Our target is an ArsR family transcriptional regulator from Candidatus Bathyarchaeota archaeon: MSLKRKRDVWAEVERGLGSSGRIKILRYLIEHPTEQFTRYSLRRPTGLSTEELTRHLRVLVELGWIKEFPHEPKTYRINMQNEIVVAIAEFFRKFGRTLRV

We start from this minibinder of 78 residues: SKKRLERYLLTAYAAAAFVVLLFEGKEERKSMTREERVDAFVKKFAERMPDLSPELRAEADKWLREFYRAYEEARENQ

The predicted pose of the binder on its target:
């Protein structure tokens, strides 16, 4: 294995966007990039259950696409410092209303 | 429904193709015309795309070209 591993952007994006639930979460958080949300406050805008949100938010935190904050309950915010997130946000902003999922 | 699944897949793979294009090939794109860059984007999408119905493939081709042209136009005004 090389000391300098090439980033596999396809694999990362495929994992992050591999669920319609995660796309719903990302679209909402990108529309509110400075706000923090609990998994409970994300139920209505995403249409997801608390169990679904727990699973999906974990994946997004693991990828570094969202940040987790240690409040009670925990809160989440989009990570606009992540360059893949910035590219995804550009995509959704240009096509947000025309690409319904 | 099958249509909803295909549209989700189109959205996910279009986003992935766009992101990958932005991270790769900047130098090659400098020597291209806008339409050549549009063609490159559609090719990138097609390389990874799951098998779609012929009707959705035609719709996707048109939509991807429209999206990328709009993106390029916005960039040129900056």
């Amino acid at each position: 294995m090389s000391l300098k591993r090439k980033r596999d952007v396809w694999a990362e994006v495929e994992r992050g966007l591999g669920s319609s639930g995660r796309i719903k979460i990302l679209r909402y958080l990108i529309e509110h990039p400075t706000e923090q949300f609990t998994r409970y406050s994300l139920r209505r805008p995403t249409g997801l259950s608390t169990e679904e949100l727990t699973r999906h938010l974990r994946v997004l935190v693991e990828l570094g696409w969202i940040k987790e904050f240690p409040h009670e309950p925990k809160t989440y915010r989009i990570n606009m410092q992540n360059e893949i997130v910035v590219a995804i946000a550009e995509f959704f902003r240009k096509f947000g209303r025309t690409l319904r999922v | 429904s099958k249509k909803r699944l295909e549209r989700y897949l189109l959205t996910a793979y279009a986003a992935a193709a766009f992101v990958v294009l932005l991270f790769e090939g900047k130098e090659e794109r400098k020597s291209m015309t806008r339409e050549e860059r549009v063609d490159a984007f559609v090719k990138k999408f097609a390389e990874r795309m799951p098998d779609l119905s012929p009707e959705l493939r035609a719709e996707a081709d048109k939509w991807l070209r429209e999206f990328y042209r709009a993106y390029e136009e916005a960039r040129e005004n900056q």

Let's get our bearings. The binder lays its first helix across a largely hydrophobic site, formed by target V9, W10 and V13 together with target I84, A87, I88 and F91. Its second helix reaches target W10, and its third meets the target between E90 and L99. Every structure and binding outcome here is a computer prediction, with nothing measured.

## Trial 1: A16->L

We begin in the binder's first helix, where A16 rests against target W10 and V13. With A16->L, the modelled complex seems far more loosely bound, and the binder has no reliable placement. Alanine probably fits a space too shallow for leucine. We keep the starting design.

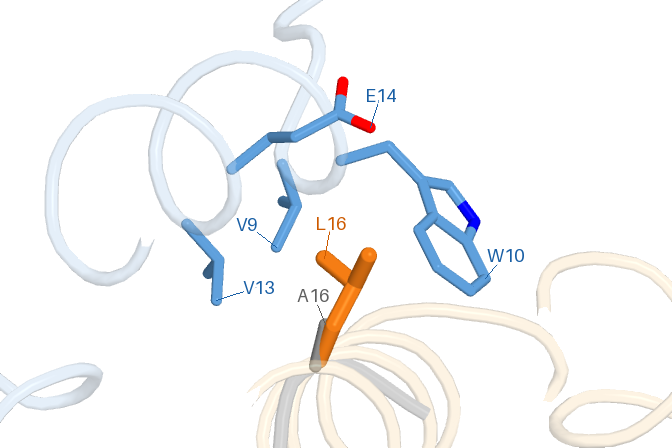
A16->L, with the old side chain in gray, the new one in orange, and target V9, W10, V13 and E14 in blue. In every panel, a dashed line is a polar contact in that particular model; a bond that most other predictions lack is treated as absent in the text.

## Trial 2: R48->V

Binder R48, on the second helix, lies against target W10. The bottom line on R48->V is poorer predicted binding. We can't place the valine with confidence, but it may be too short to cover the tryptophan ring as arginine can. R48 stays.

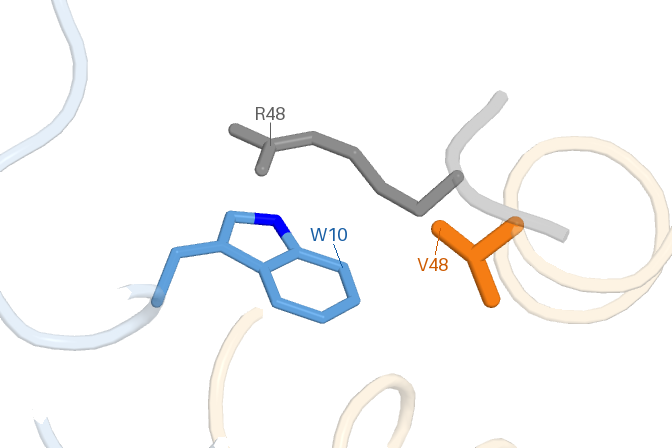
R48->V beside target W10.

## Trial 3: V19->W

Back on the first helix, binder V19 nestles among target V13, I84, A87 and I88. In the V19->W variant, the predicted interaction is greatly weakened, and no convincing arrangement emerges. A hollow that suits valine likely has no room for a double ring, so valine remains.

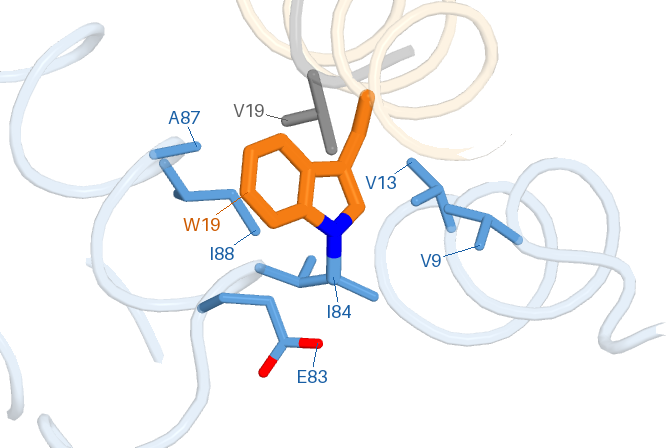
V19->W among target V9, V13, E83, I84, A87 and I88.

## Trial 4: A15->F + A74->I

Now take a pair. Binder A15 touches target F91, while binder A74, on the third helix, only grazes target K94. Following A15->F + A74->I, the complex shows severely impaired binding in the prediction, and its geometry is uncertain. Crowding at position 15 is plausible, though we can't separate the two replacements. Both are dropped.

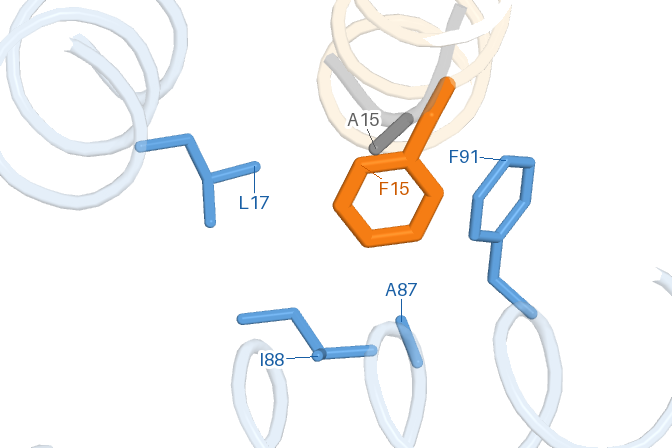
A15->F with target L17, A87, I88 and F91.

## Trial 5: Y71->E

Binder Y71 leans on target E90 from the third helix. Introducing Y71->E decreases the binder's predicted affinity. The new contacts are unresolved, but trading a ring for a negative charge beside another glutamate could cost packing and add repulsion. The starting design is still the best design so far.

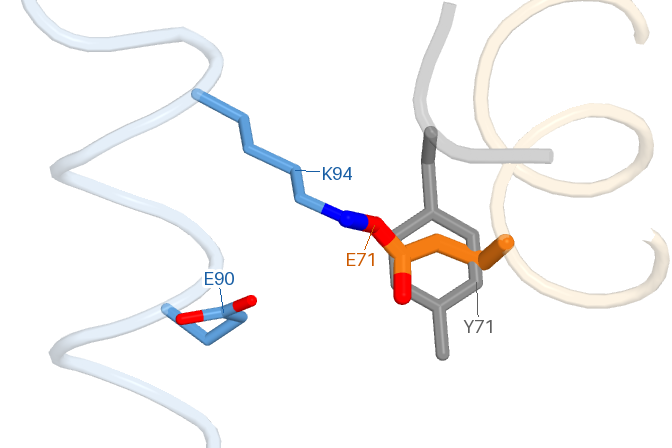
Y71->E near target E90 and K94.

## Trial 6: F45->Q

Binder F45 sits on the second helix and makes no consistent contact with the target. With F45->Q, the modelled complex seems more tightly bound.

The glutamine itself only brushes target W10, but look at the first helix: binder Y13 now meets target W10, binder F18 reaches target F95, and binder V19 adds target V9. Perhaps removing the bulky ring lets the binder settle differently against the site. We carry Q45 forward.

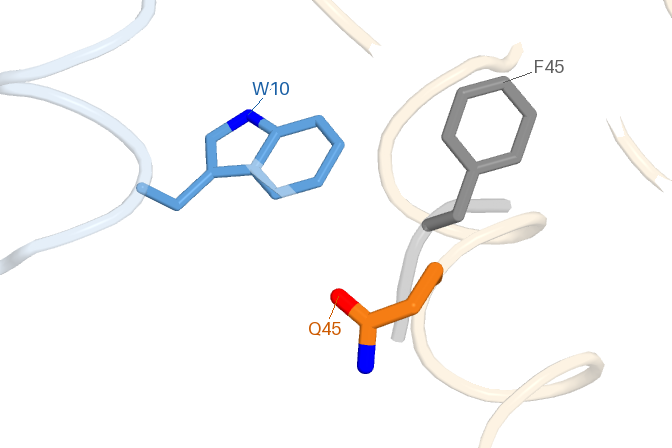
F45->Q near target W10, with the old binder superimposed on the new pose.

## Trial 7: F67->W

On the third helix, binder F67 now lies against target F91 and F95. For F67->W, the bottom line is much poorer predicted binding, without a dependable structure. Tryptophan keeps the aromatic character, so its larger, rigid shape is the likely difficulty. We leave it behind.

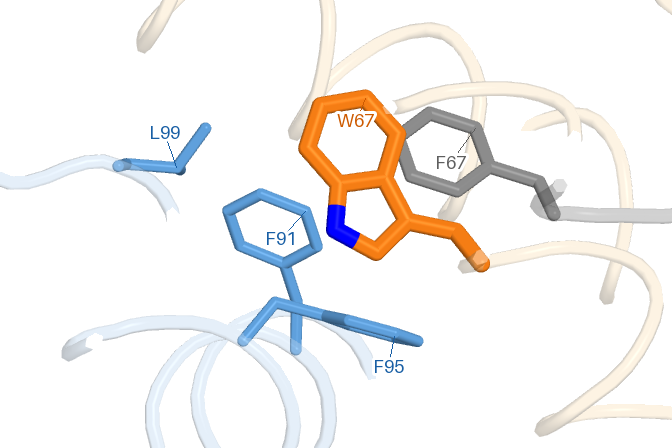
F67->W with target F91, F95 and L99.

## Trial 8: Y8->M + V20->Q

These positions lie toward opposite ends of the first helix. Binder Y8 touches target S20, I23 and V101, and binder V20 touches target V9 and W10. In the Y8->M + V20->Q variant, the computed interaction is much weaker, and we can't tell where the binder sits. Losing the ring could matter, as could putting a polar amide on a hydrophobic patch. Neither replacement is kept.

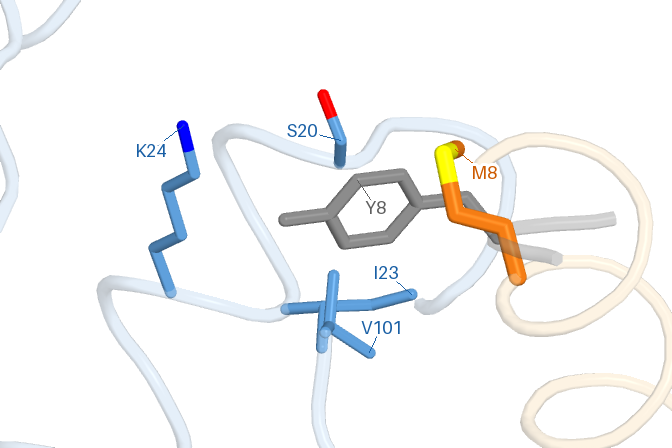
Y8->M with target S20, I23, K24 and V101.

## Trial 9: F18->L

Binder F18 spans target E90, F91 and F95. Following F18->L, the complex shows sharply impaired predicted binding, with no trustworthy contacts to inspect. Leucine is hydrophobic too, which suggests that this position needs the reach and flat face of a ring. We return to phenylalanine.

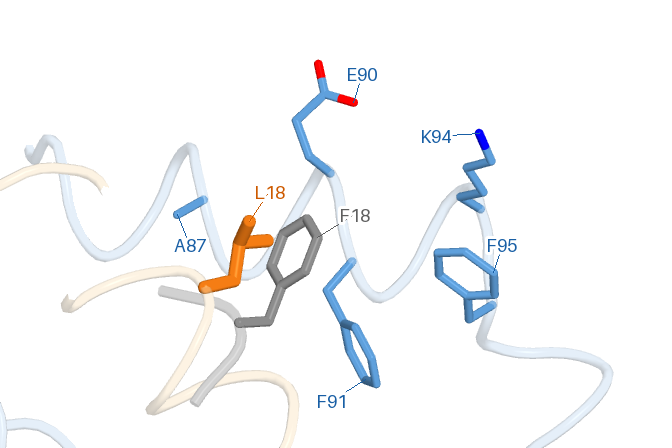
F18->L with target A87, E90, F91, K94 and F95.

## Trial 10: V20->E + F23->Y

Binder V20 covers target V9 and W10, and one turn along, binder F23 meets target V9, E83 and I84. Introducing V20->E + F23->Y greatly decreases the expected affinity and leaves the binding mode unclear. Burying a charge at position 20 may be costly, which would echo the glutamine in trial 8. But neither was tried alone, and the added hydroxyl could also contribute. We discard the pair.

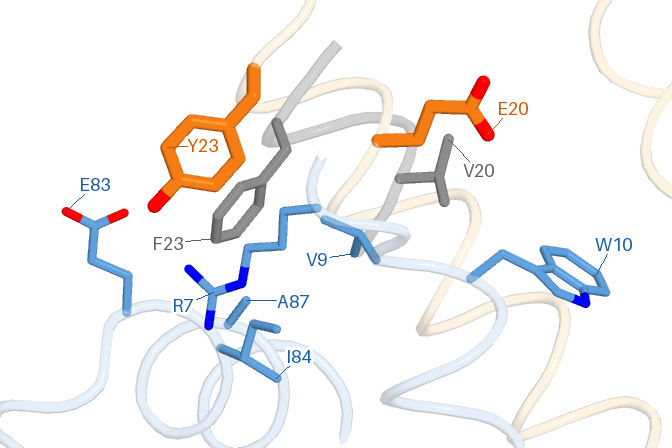
V20->E + F23->Y, with the variant laid onto the earlier design's pose beside target V9, W10, E83 and I84.

## Trial 11: Y13->Q

Recall that binder Y13 came into contact with target W10 when Q45 arrived. With Y13->Q, the modelled complex seems far more loosely bound. There is no firm placement for the glutamine, but an amide is probably a poor substitute for a ring against tryptophan. Y13 stays.

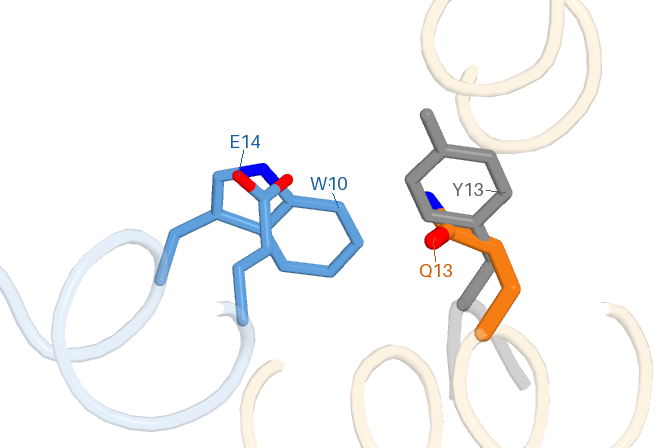
Y13->Q beside target W10 and E14.

## Trial 12: A17->F + R48->W

We stay with target W10, which binder A17 skims and binder R48 rests against. The bottom line on A17->F + R48->W is far poorer predicted binding, with the partners' arrangement in doubt. Two large new rings may overcrowd the space around that tryptophan, although either replacement alone might be responsible. Both are set aside.

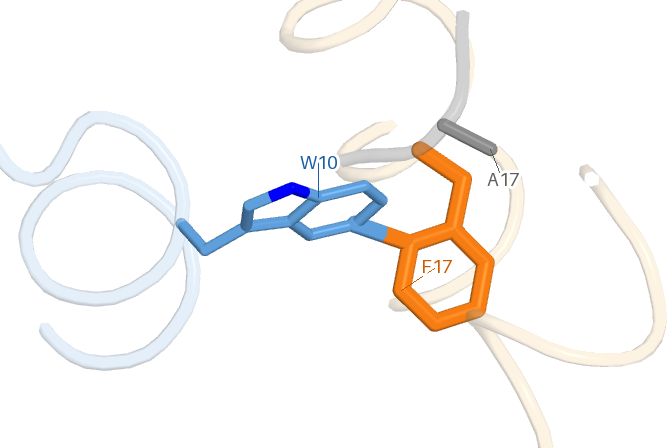
A17->F next to target W10.

## Trial 13: A15->T

Here binder A15, which faces target F91, changes on its own. In the A15->T variant, the predicted interaction is greatly weakened, and no reliable complex emerges. Threonine adds only a hydroxyl and a methyl group, so we can infer a tight space, consistent with trial 4. Its polarity and lower preference for helices may also count. Alanine remains.

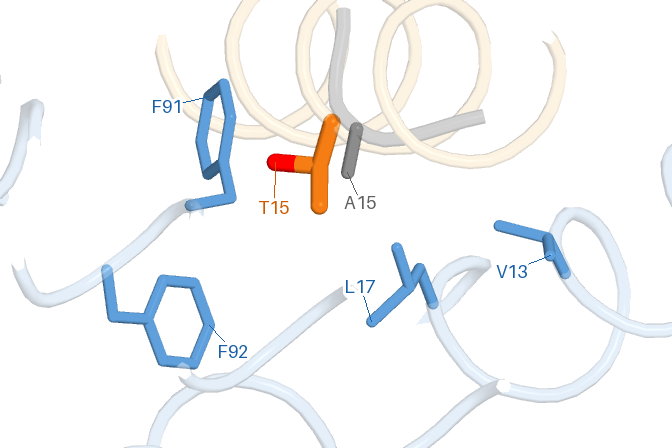
A15->T with target V13, L17, F91 and F92.

## Trial 14: F18->Y + F67->M

Both of these binder phenylalanines touch target F91 and F95, and F18 also touches target E90. Following F18->Y + F67->M, the complex shows improved predicted binding.

Binder Y18 retains the ring's contacts and adds a hydrogen bond to target E90, while binder M67 still meets both target phenylalanines. Tyrosine plausibly suits the border between an aromatic patch and an acid, and flexible methionine may adapt where tryptophan could not. We can't divide the credit, and both join Q45 in the best design so far.

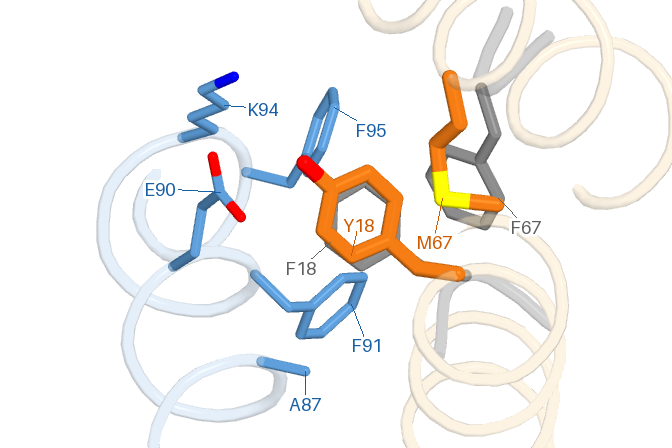
F18->Y + F67->M with target A87, E90, F91, K94 and F95.

## Trial 15: A12->V

Binder A12, on the first helix, is only just in touch with target L17. Introducing A12->V decreases the computed affinity.

Yet valine makes fuller contact with target L17, and binder Y13 gains packing and a hydrogen bond with target E14. The contacts don't explain the loss, a reminder that a busier interface need not be a better one. We keep A12.

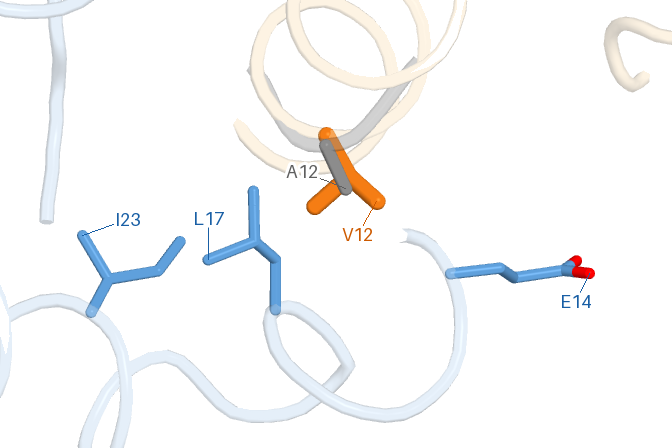
A12->V with target E14, L17 and I23.

## Trial 16: L5->K

Binder L5, near the start of the first helix, has no lasting contact with the target. For L5->K, the bottom line is improved predicted binding.

Lysine makes no steady contact either, so the interface offers no direct explanation. A charged side chain may suit a position facing solvent, but that is a guess. K5 goes forward.

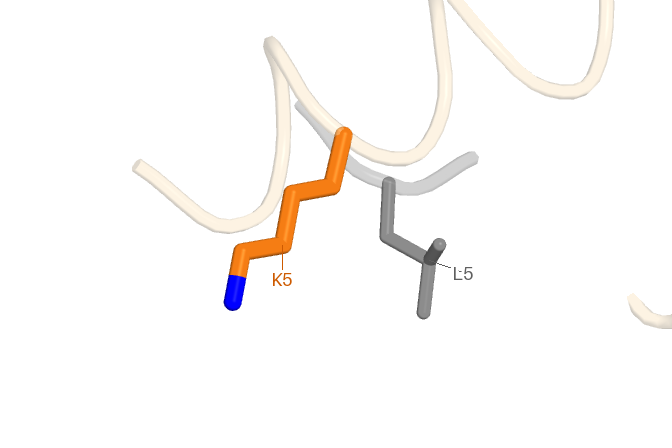
L5->K, with no target residue close enough to be drawn.

## Trial 17: A14->E

Binder A14 is another small residue against target F91. With A14->E, the modelled complex seems more loosely bound.

The glutamate still touches that ring, but binder M67 loses its contact with it, and binder W63 loses target T98. A longer, charged side chain may be disturbing the way the third helix lies on this hydrophobic surface. We stay with alanine.

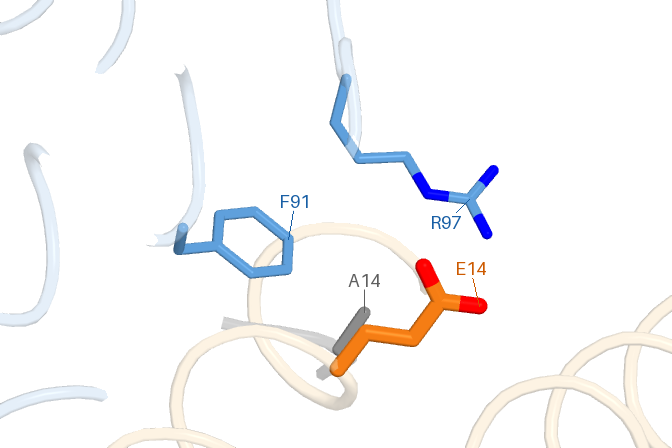
A14->E near target F91 and R97.

## Trial 18: W63->K

Binder W63, on the third helix, lies across target F95, T98 and L99. In the W63->K variant, the predicted interaction is strengthened.

Lysine still packs against target F95 and L99, and it forms hydrogen bonds to target T98 and the backbone of target F95. Its hydrocarbon stem probably supplies enough packing while its amino group satisfies oxygens near the end of the target helix. Elsewhere, binder T11 gains contact with target I23 and V101, and binder Y13 hydrogen bonds to target E14, though binder A17 loses its packing against target W10. We adopt K63.

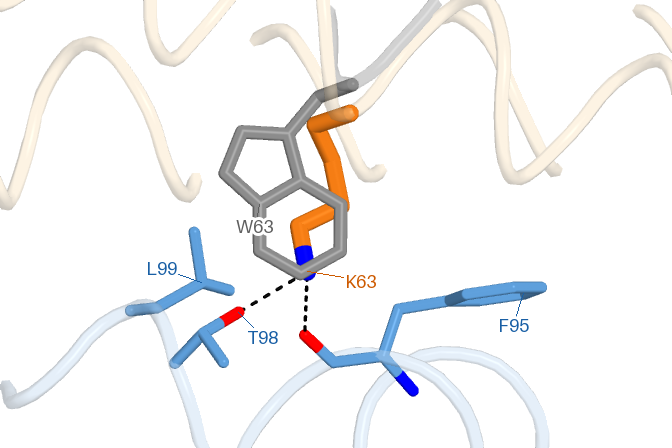
W63->K with target F95, T98 and L99.

## Trial 19: L22->F + F23->H

At the end of the first helix, binder L22 touches target A87, and binder F23 covers target V9, E83 and I84. Following L22->F + F23->H, the complex shows greatly impaired predicted binding, and its structure is uncertain. Phenylalanine might crowd target A87, or the smaller, more polar histidine might cover its patch poorly. We can't tell which, and we keep neither.

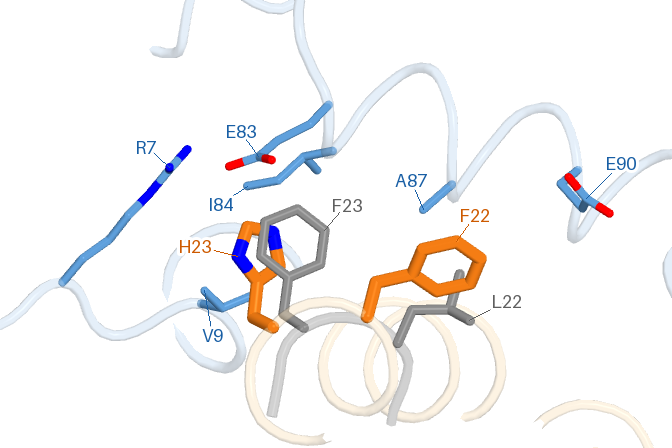
L22->F + F23->H with target R7, V9, E83, I84, A87 and E90.

## What this target wants

The best design overall carries L5->K + F18->Y + F45->Q + W63->K + F67->M. It is predicted to bind far better than the starting design, with a confidently modelled interface.

Here is its sequence: SKKRKERYLLTAYAAAAYVVLLFEGKEERKSMTREERVDAFVKKQAERMPDLSPELRAEADKKLREMYRAYEEARENQ

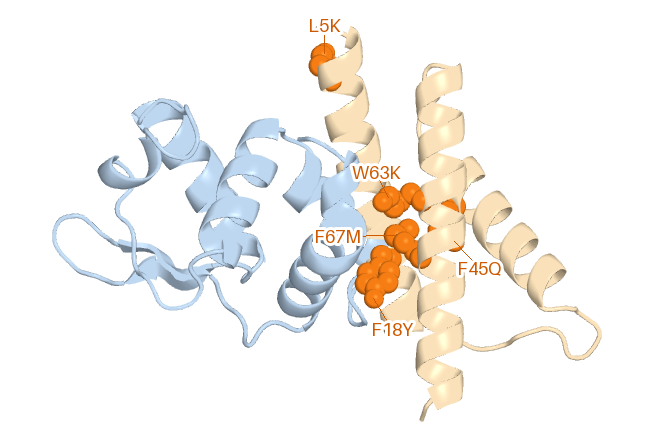
The whole final complex, with the target in pale blue, the binder in pale orange, and side chains that differ from the start as orange spheres.

So what should we take away? The predictions favor a first helix that fits closely through small side chains: alanine at binder positions 14 and 15 against target F91, at 16 against target W10 and V13, and at 12 against target L17. At binder position 19, they favor a compact valine among the target's aliphatic residues.

Around that center, they favor rings and long side chains. Binder Y13 and R48 meet target W10, while binder Y18 covers target F91 and F95 and hydrogen bonds to target E90. Binder Y8, V20, L22 and F23 also look worth preserving, though the evidence comes only from paired replacements.

On the third helix, the predictions favor lysine at 63, which combines packing with hydrogen bonds, and methionine at 67, tried only together with Y18. They also favor polar Q45 and K5, so binder positions with little or no target contact deserve attention too.

What they advise against is extra bulk in the close-fitting center, tryptophan at binder position 67, losing the rings at 13 and 18, a short valine at 48, and glutamate at 14 or 71.